The target, a DUF1828 domain-containing protein from Caudoviricetes sp.: MMTQTNTSKLTEDWQYRLPYAASFDQVNDSCIRFHSSLPDIFDDEYTLLIKLQPTAYVITDQGYTIWNLQTKGFQFYRLDTLSKQRIKNFLNINQVVLSIANDELSKTVFTSKDVPGALNAVLSAMIKIVDVYHRNF

The starting design, a 66-residue minibinder: MDKERVREIVRDPELLRRVIRFARRDPKAMRAVMNALDLGDEYELVRRVARMFEGYGRPLYREVYQ

A model of the two together, with the target as the first chain:
């Protein structure tokens, strides 16, 4: 009896809290920040920027992931070949672009209904890179 | 620095000016925040400067709240 009541309460609390844990802030007329409320291994919140373009939505970490790891001594170019290939394969599967020019992780979608999937894809790429760093340094 | 402390600094024009001044004195900091400055993304600016000060062993909130 009490166990069944407790699982219903946990289910309700989970569903109620999860939608309100993540949030969006308007940065300017064409940019929205997504707050995941998920902490990374440095106890910093994963955030993403959504750039609103005339015919597209660009989801980006603005190069934060690699930059932040570099403040911890991470040098992306010093990863072993296997780790580099794992990251490349992960990015390709999720259709996430890593710009060599500014270390930006991004994904472009063309309808608002695809934005949540793109947020998840870029977020997953950020987590993957942090995980590769953590395992190697 | 937690989200609430970042927002507190962003809301206070004097504290935000101190953060920008710190960033302008440090080429590594300035390079890190240029995109945020161009977009007017003051939250991201403060977050990146705070991360750098953690790397220096000097918590940003102690530097701006003097």
């Amino acid at each position: 009896m009490m166990t069944q009541t407790n699982t219903s309460k946990l289910t309700e609390d989970w569903q109620y809290r999860l939608p309100y844990a993540a949030s969006f802030d308007q940065v300017n007329d064409s940019c929205i920040r997504f707050h995941s409320s998920l902490p990374d291994i440095f106890d910093d919140e994963y955030t993403l920027l959504i750039k609103l373009q005339p015919t597209a939505y660009v989801i980006t970490d603005q190069g934060y992931t690699i930059w932040n790891l570099q403040t911890k001594g991470f040098q992306f170019y010093r990863l072993d070949t296997l780790s580099k290939q794992r990251i490349k394969n992960f990015l390709n599967i999720n259709q996430v672009v890593l710009s060599i020019a500014n270390d930006e992780l991004s994904k472009t979608v063309f309808t608002s209904k695809d934005v949540p999937g793109a947020l998840n894809a870029v977020l997953s790429a950020m987590i993957k890179i942090v995980d590769v760093y953590h395992r190697n340094f | 620095m937690d989200k609430e402390r970042v927002r507190e600094i962003v809301r206070d024009p004097e504290l935000l000016r101190r953060v920008i001044r710190f960033a302008r004195r440090d080429p590594k900091a300035m390079r890190a925040v240029m995109n945020a400055l161009d977009l007017g993304d003051e939250y991201e600016l403060v977050r990146r400067v705070a991360r750098m000060f953690e790397g220096y062993g000097r918590p940003l909130y102690r530097e701006v709240y003097q």

The site on the target combined a helix bearing Tyr64, Trp67 and Asn68, strands bearing Arg33, His35 and Thr47, and an acidic loop at Asp44 and Glu45. The binder met it mainly through its fourth helix, using Tyr43, Arg47, Arg48, Arg51 and Met52, while binder Asp41 in the preceding loop paired with target Arg33. All structures and binding outcomes here were computed, not measured.

## Candidate 1: E44D, M52S

With E44D and M52S, the binder was predicted to hold the target less firmly than its parent, the starting design. No reliable pose emerged. Binder Met52 had packed against target Trp67, whereas binder Glu44 only grazed the site. A small, polar serine would cover the indole poorly, though neither substitution was tested alone.

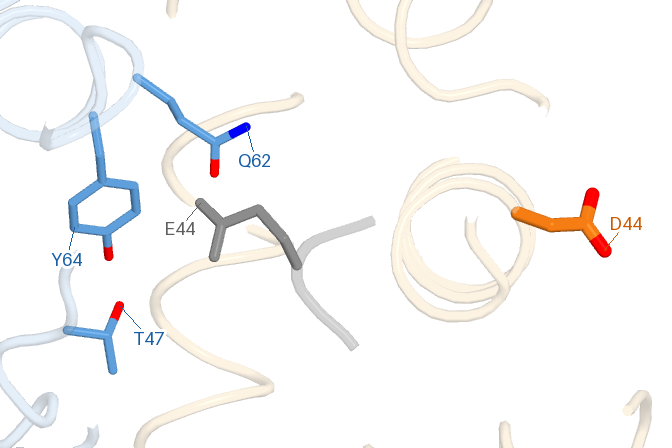
E44D laid onto the parent's pose near target Thr47, Gln62 and Tyr64, with the old side chain gray, the new one orange and target residues blue. Each close-up shows one of several predicted models, with close polar atoms joined by dashes; the discussion ignores those that don't recur across predictions.

## Candidate 2: K3V, R7F, R51W

Predicted binding after K3V, R7F and R51W was worse than the parent's, and the binder could not be placed confidently. Its Lys3, Arg7 and Arg51 had formed salt bridges with target Glu45, Asp25 and Asp44, respectively. Uncharged replacements could not make these pairs, which may explain the decline.

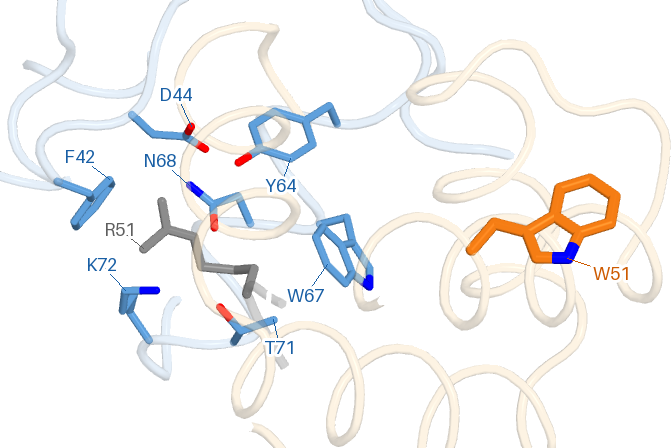
R51W laid onto the parent's pose near target Asp44, Trp67 and Asn68.

## Candidate 3: N35Y, G40T, M52I

The N35Y, G40T and M52I variant was expected to associate less readily than the parent, and its pose was uncertain. Binder Asn35 and Gly40 had only brushed target Gln62 and Val27. Threonine may have strained the loop, or branched isoleucine may have fitted target Trp67 less well than flexible methionine.

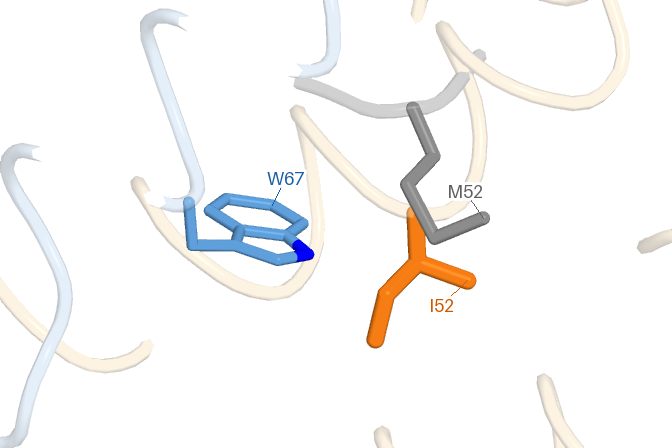
M52I laid onto the parent's pose beside target Trp67.

## Candidate 4: D41P, R51Y

The complex bearing D41P and R51Y was modelled as likely looser than the parent's, with no dependable pose. Binder Asp41 had rested on target Val27 and paired with target Arg33, while binder Arg51 paired with target Asp44. Removing both charges plausibly weakened the attachment at separate parts of the site.

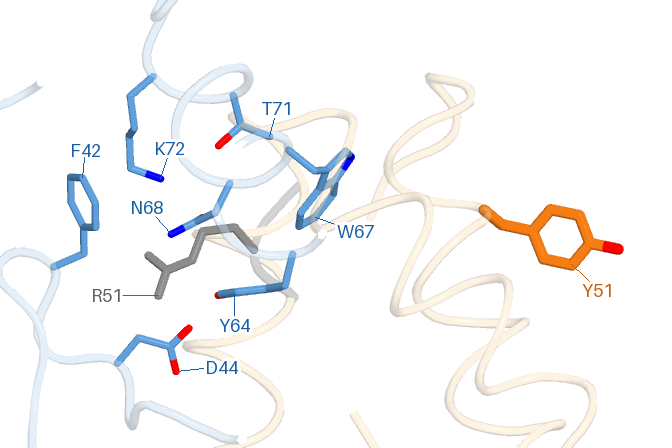
R51Y laid onto the parent's pose near target Asp44, Trp67 and Asn68.

## Candidate 5: K3H, Y43S, E44Y

K3H, Y43S and E44Y were predicted to leave binding about unchanged, so the parent stayed. Binder Ser43 lost the tyrosine's packing against target Arg33 and His35, but the new Tyr44 lay against target Arg33, Gln62 and Tyr64. Binder His3 hydrogen-bonded to target Asp44 in place of the salt bridge to Glu45, and binder Lys28 gained a salt bridge to target Asp103. Gains and losses may have cancelled.

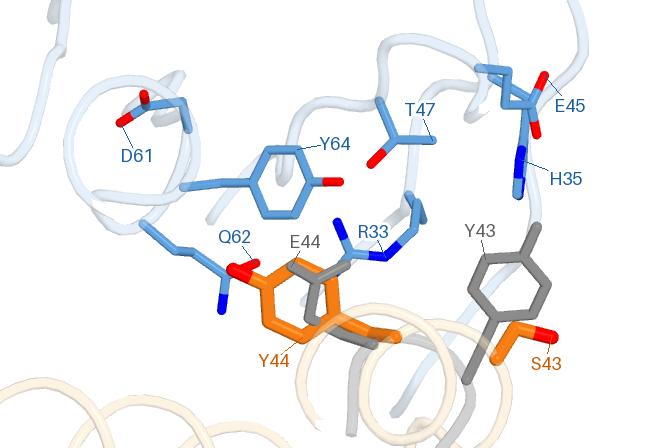
E44Y and Y43S near target Arg33, His35, Gln62 and Tyr64.

## Candidate 6: R47L, R48Y

With R47L and R48Y, the binder held the target less firmly in the prediction and found no clear pose. Binder Arg47 had paired with target Asp44 and hydrogen-bonded to Thr47. Binder Arg48 had bonded to the backbone of target Gln62 while lying against Tyr64 and Trp67. The replacements probably could not reproduce this mix of polar bonding and packing.

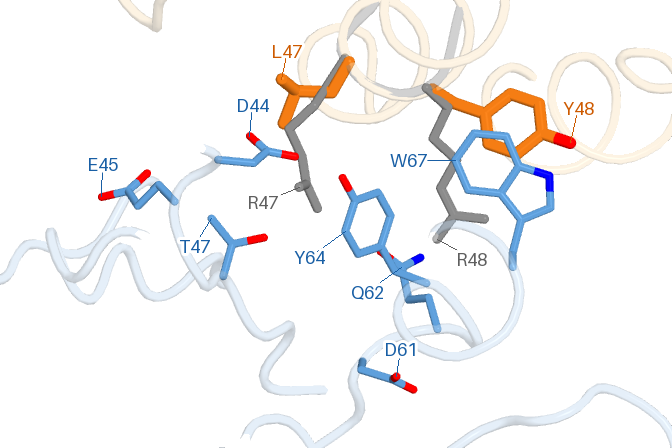
R48Y and R47L laid onto the parent's pose near target Asp44, Thr47, Gln62, Tyr64 and Trp67.

## Candidate 7: K3L, R47K

Computed binding after K3L and R47K was better than the parent's, and this candidate became the new parent. Binder Lys47 kept the contacts with target Thr47 and Tyr64 but traded the Asp44 salt bridge for a hydrogen bond to the Glu45 backbone. Binder Leu3 made no lasting contact, while binder Lys28 now engaged target Gln70 and Asp103. Lysine's smaller head may have suited the space beside the acidic loop, although its effect was not isolated.

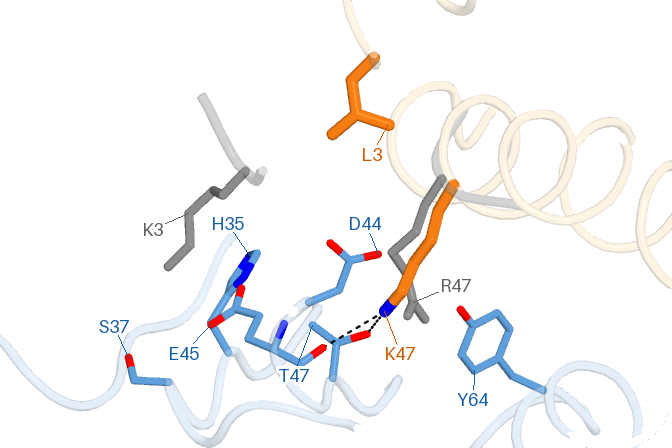
R47K and K3L with target Asp44, Glu45, Thr47 and Tyr64.

## Candidate 8: K28Y, A32E

Against the new parent, K28Y and A32E were predicted to give a far poorer binder, without a reliable pose. Tyrosine could not keep binder Lys28's salt bridge to target Asp103. Glutamate added bulk and charge where binder Ala32 had sat against target Trp67. Either could have unsettled the third helix at the interface.

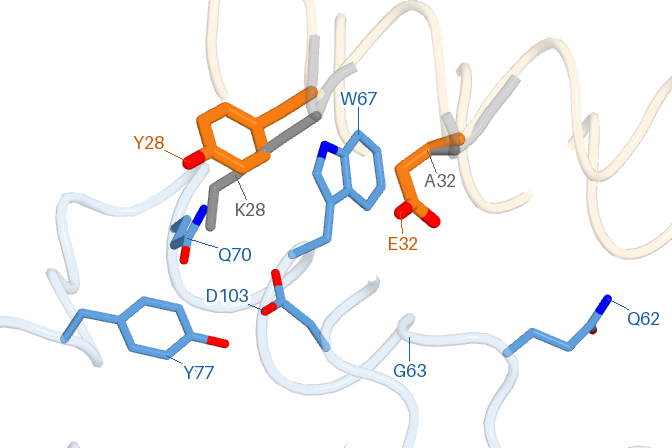
K28Y and A32E near target Trp67, Gln70 and Asp103.

## Candidate 9: D41E, R48T

The D41E and R48T variant was expected to associate far less readily than the parent, and its placement was unresolved. Glutamate kept binder Asp41's charge, but its extra length may have spoiled the pairing with target Arg33. Threonine was probably too short to span target Gln62, Tyr64 and Trp67 as binder Arg48 had.

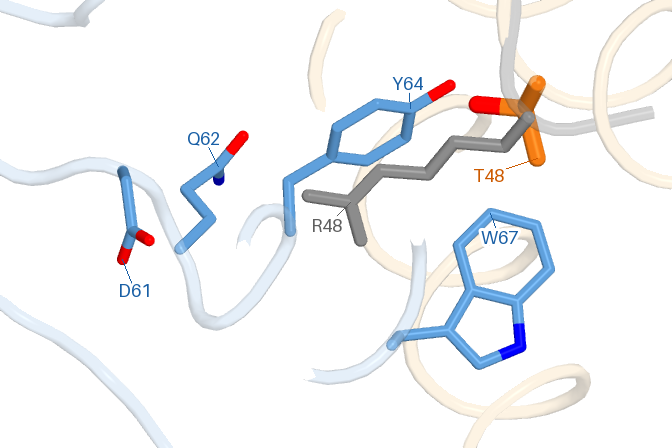
R48T near target Gln62, Tyr64 and Trp67.

## Candidate 10: K28Q, D41H

The complex bearing K28Q and D41H was predicted to be far looser than the parent's, with no trustworthy pose. Both replacements were polar but largely neutral. The result suggested that polarity alone could not replace one or both of the salt bridges to target Asp103 and Arg33.

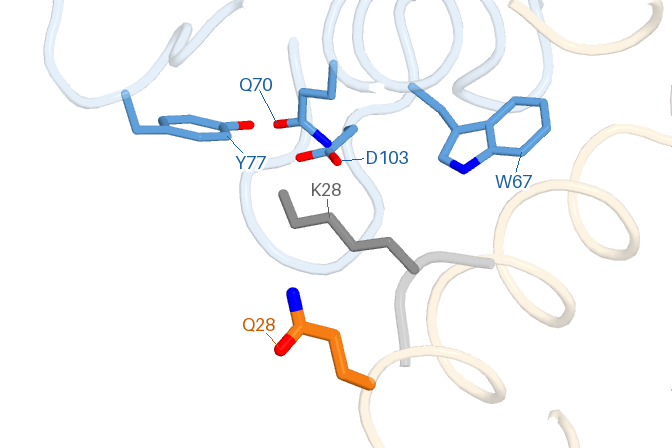
K28Q laid onto the parent's pose near target Gln70 and Asp103.

## Candidate 11: R31P, R51I

With R31P and R51I, the modelled binder held the target less firmly. Binder Ile51 packed broadly against target Phe42, Tyr64, Trp67, Asn68 and Thr71 but lacked the salt bridge to Asp44. Binder Pro31 lost the arginine's contact with target Asn102. Binder Lys28 also left target Gln70 and Asp103, forming a backbone hydrogen bond with Trp67, perhaps because proline distorted the third helix. The added packing apparently did not offset these losses.

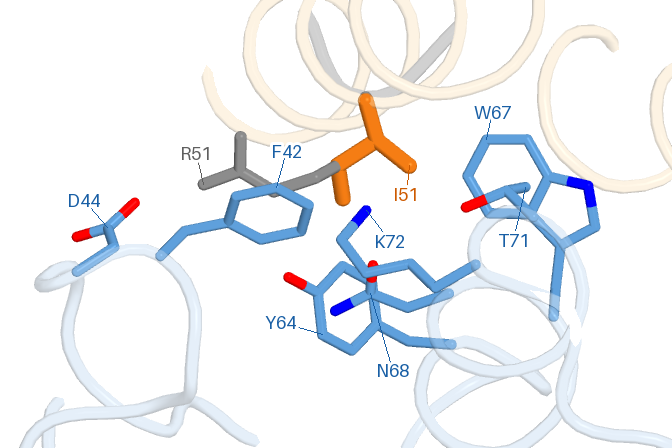
R51I among target Phe42, Asp44, Tyr64, Trp67, Asn68 and Thr71.

## Candidate 12: D41S, R51K

Predicted binding after D41S and R51K was far worse than the parent's, and no convincing pose emerged. Serine removed the charge facing target Arg33. Lysine stayed positive but lacked the flat guanidinium of binder Arg51, which may have helped it pack near target Trp67 while reaching Asp44.

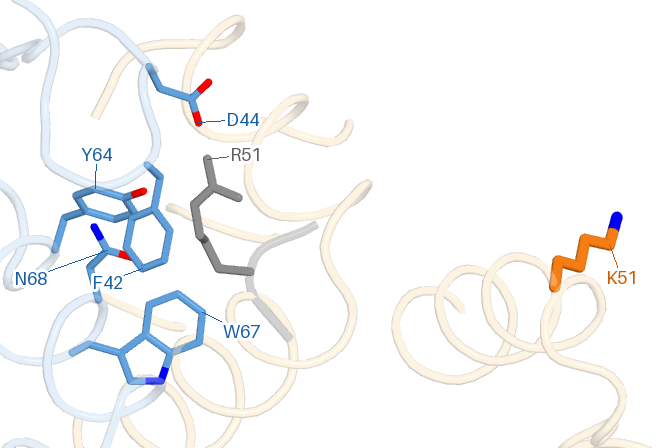
R51K laid onto the parent's pose near target Phe42, Asp44, Trp67 and Asn68.

## Candidate 13: K28N, K47L, M52L

K28N, K47L and M52L were predicted to leave a far poorer binder, of uncertain pose. Binder Asn28 could not form a salt bridge with target Asp103, and the side chain of binder Leu47 could not hydrogen-bond to target Glu45 or Thr47. These likely losses obscured whether binder Leu52 suited target Trp67.

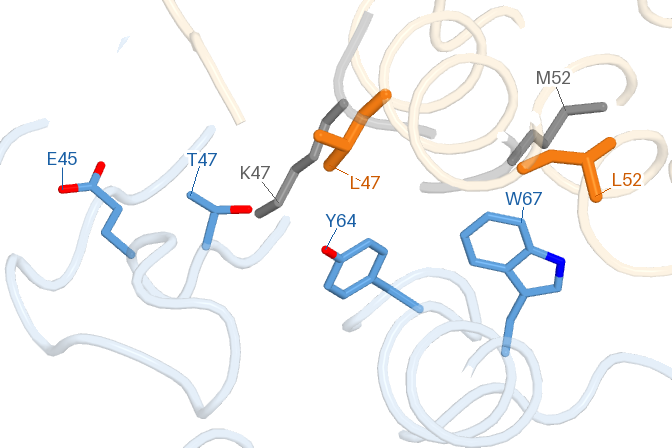
K47L and M52L near target Glu45, Thr47, Tyr64 and Trp67.

## Candidate 14: A29T, M30L, E44M

The A29T, M30L and E44M variant was expected to associate far more readily than the parent, and replaced it. Binder Met44 packed against target Gln62 and Tyr64, which glutamate had only grazed. Binder Thr29 hydrogen-bonded to target Trp67, while binder Leu30 made no steady contact. A flexible nonpolar chain beside the tyrosine ring and the new hydrogen bond may both have helped.

Elsewhere, binder Asp41 gained a hydrogen bond to target Gln62, while binder Lys28, Ala32 and Arg51 lost contact with target Gln70, Trp67 and Phe42, respectively.

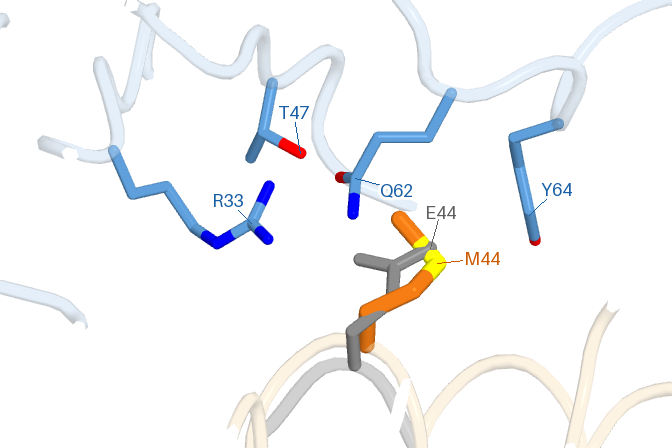
E44M near target Arg33, Thr47, Gln62 and Tyr64.

## Candidate 15: R24K, Y43D, E54D

The complex bearing R24K, Y43D and E54D was modelled as far looser than the new parent's. Binder Tyr43 had covered target Arg33, His35 and Thr47 and hydrogen-bonded to Glu45; aspartate offered only a salt bridge to Arg33. The shorter binder Asp54 lost a salt bridge to target Lys72, and binder position 24 had no stable contact either way. Neighbouring contacts with target Gln62 and Tyr64 also disappeared, suggesting a wider loosening.

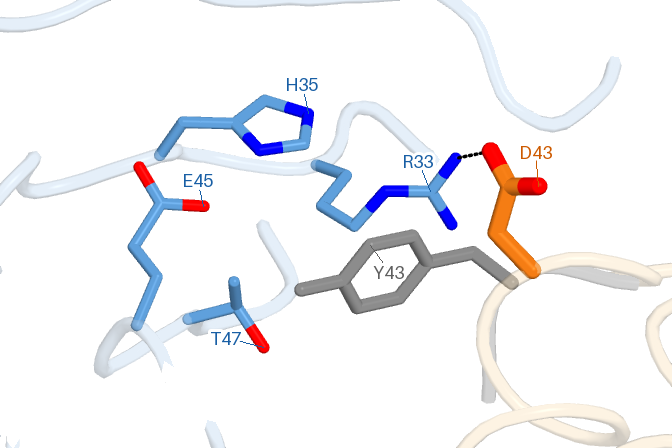
Y43D near target Arg33, His35, Glu45 and Thr47.

## Candidate 16: L30Y, N35S, K47R

With L30Y, N35S and K47R, the binder was predicted to hold the target less firmly. Binder positions 30 and 35 had no lasting target contact before or after. Binder Arg47 still engaged target Asp44 and Tyr64 but lost lysine's hydrogen bond to the Glu45 backbone. This fitted candidate 7, though indirect effects of the other substitutions remained possible.

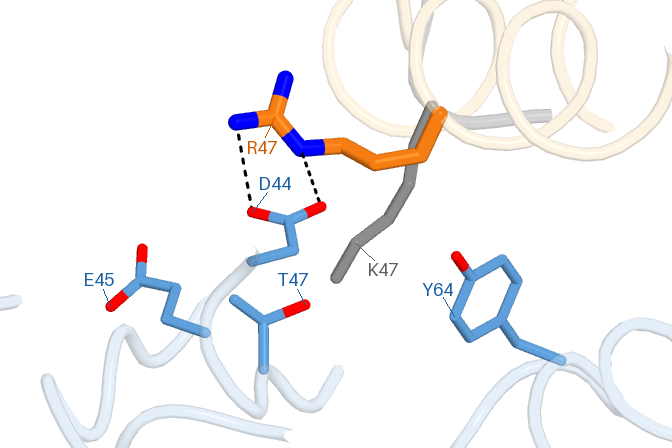
K47R near target Asp44, Glu45, Thr47 and Tyr64.

## Candidate 17: Y43D, K47R

Computed binding after Y43D and K47R was far worse than the parent's. Binder Asp43 and Arg47 made only salt bridges, to target Arg33 and Asp44, and binder Met44 no longer packed against target Gln62 and Tyr64. As in candidate 15, a charge pair seemed a poor exchange for the tyrosine's broad contact.

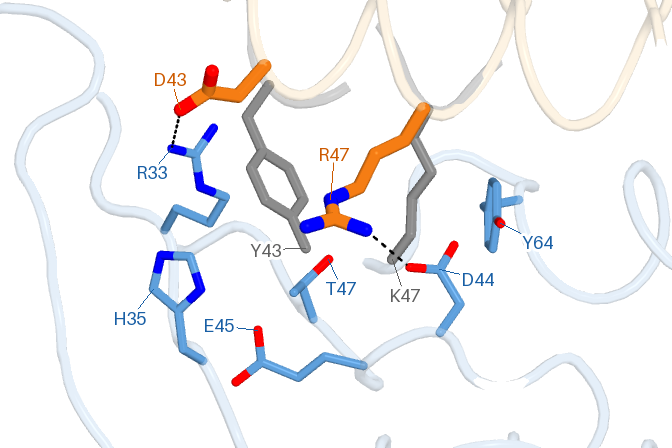
K47R and Y43D near target Arg33, His35, Asp44 and Tyr64.

## The final design

The best design was candidate 14, which carried K3L, A29T, M30L, E44M and R47K. It had a confidently modelled interface and was predicted to bind far better than the start.

Its sequence: MDLERVREIVRDPELLRRVIRFARRDPKTLRAVMNALDLGDEYMLVKRVARMFEGYGRPLYREVYQ

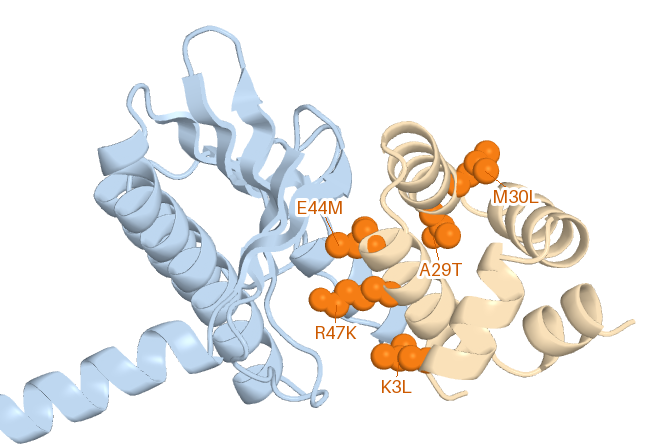
The whole final complex, with the target pale blue, the binder pale orange and side chains that differ from the start as orange spheres.

## What the target wanted

The predictions favored a fourth helix that combined packing with polar bonds. Binder Lys47 and Arg51 supplied positive charge to target Asp44, with the lysine also reaching the Glu45 backbone. The long side chains of binder Met44, Arg48, Arg51 and Met52 covered the target's Tyr64 and Trp67 patch, and aromatic binder Tyr43 lay across the strands. Around this core, binder Asp41, Lys28 and Glu54 paired with target Arg33, Asp103 and Lys72, respectively, and binder Thr29 hydrogen-bonded to target Trp67.

The predictions disfavored candidates that removed the charge at binder positions 28, 41, 47, 48 or 51, replaced Met52, put aspartate at 43, or put proline in the third helix. Even charge-preserving swaps at 41, 51 and 54, and the return to arginine at 47, appeared only in poorer candidates. Because substitutions always came in groups, each of these preferences remained an inference.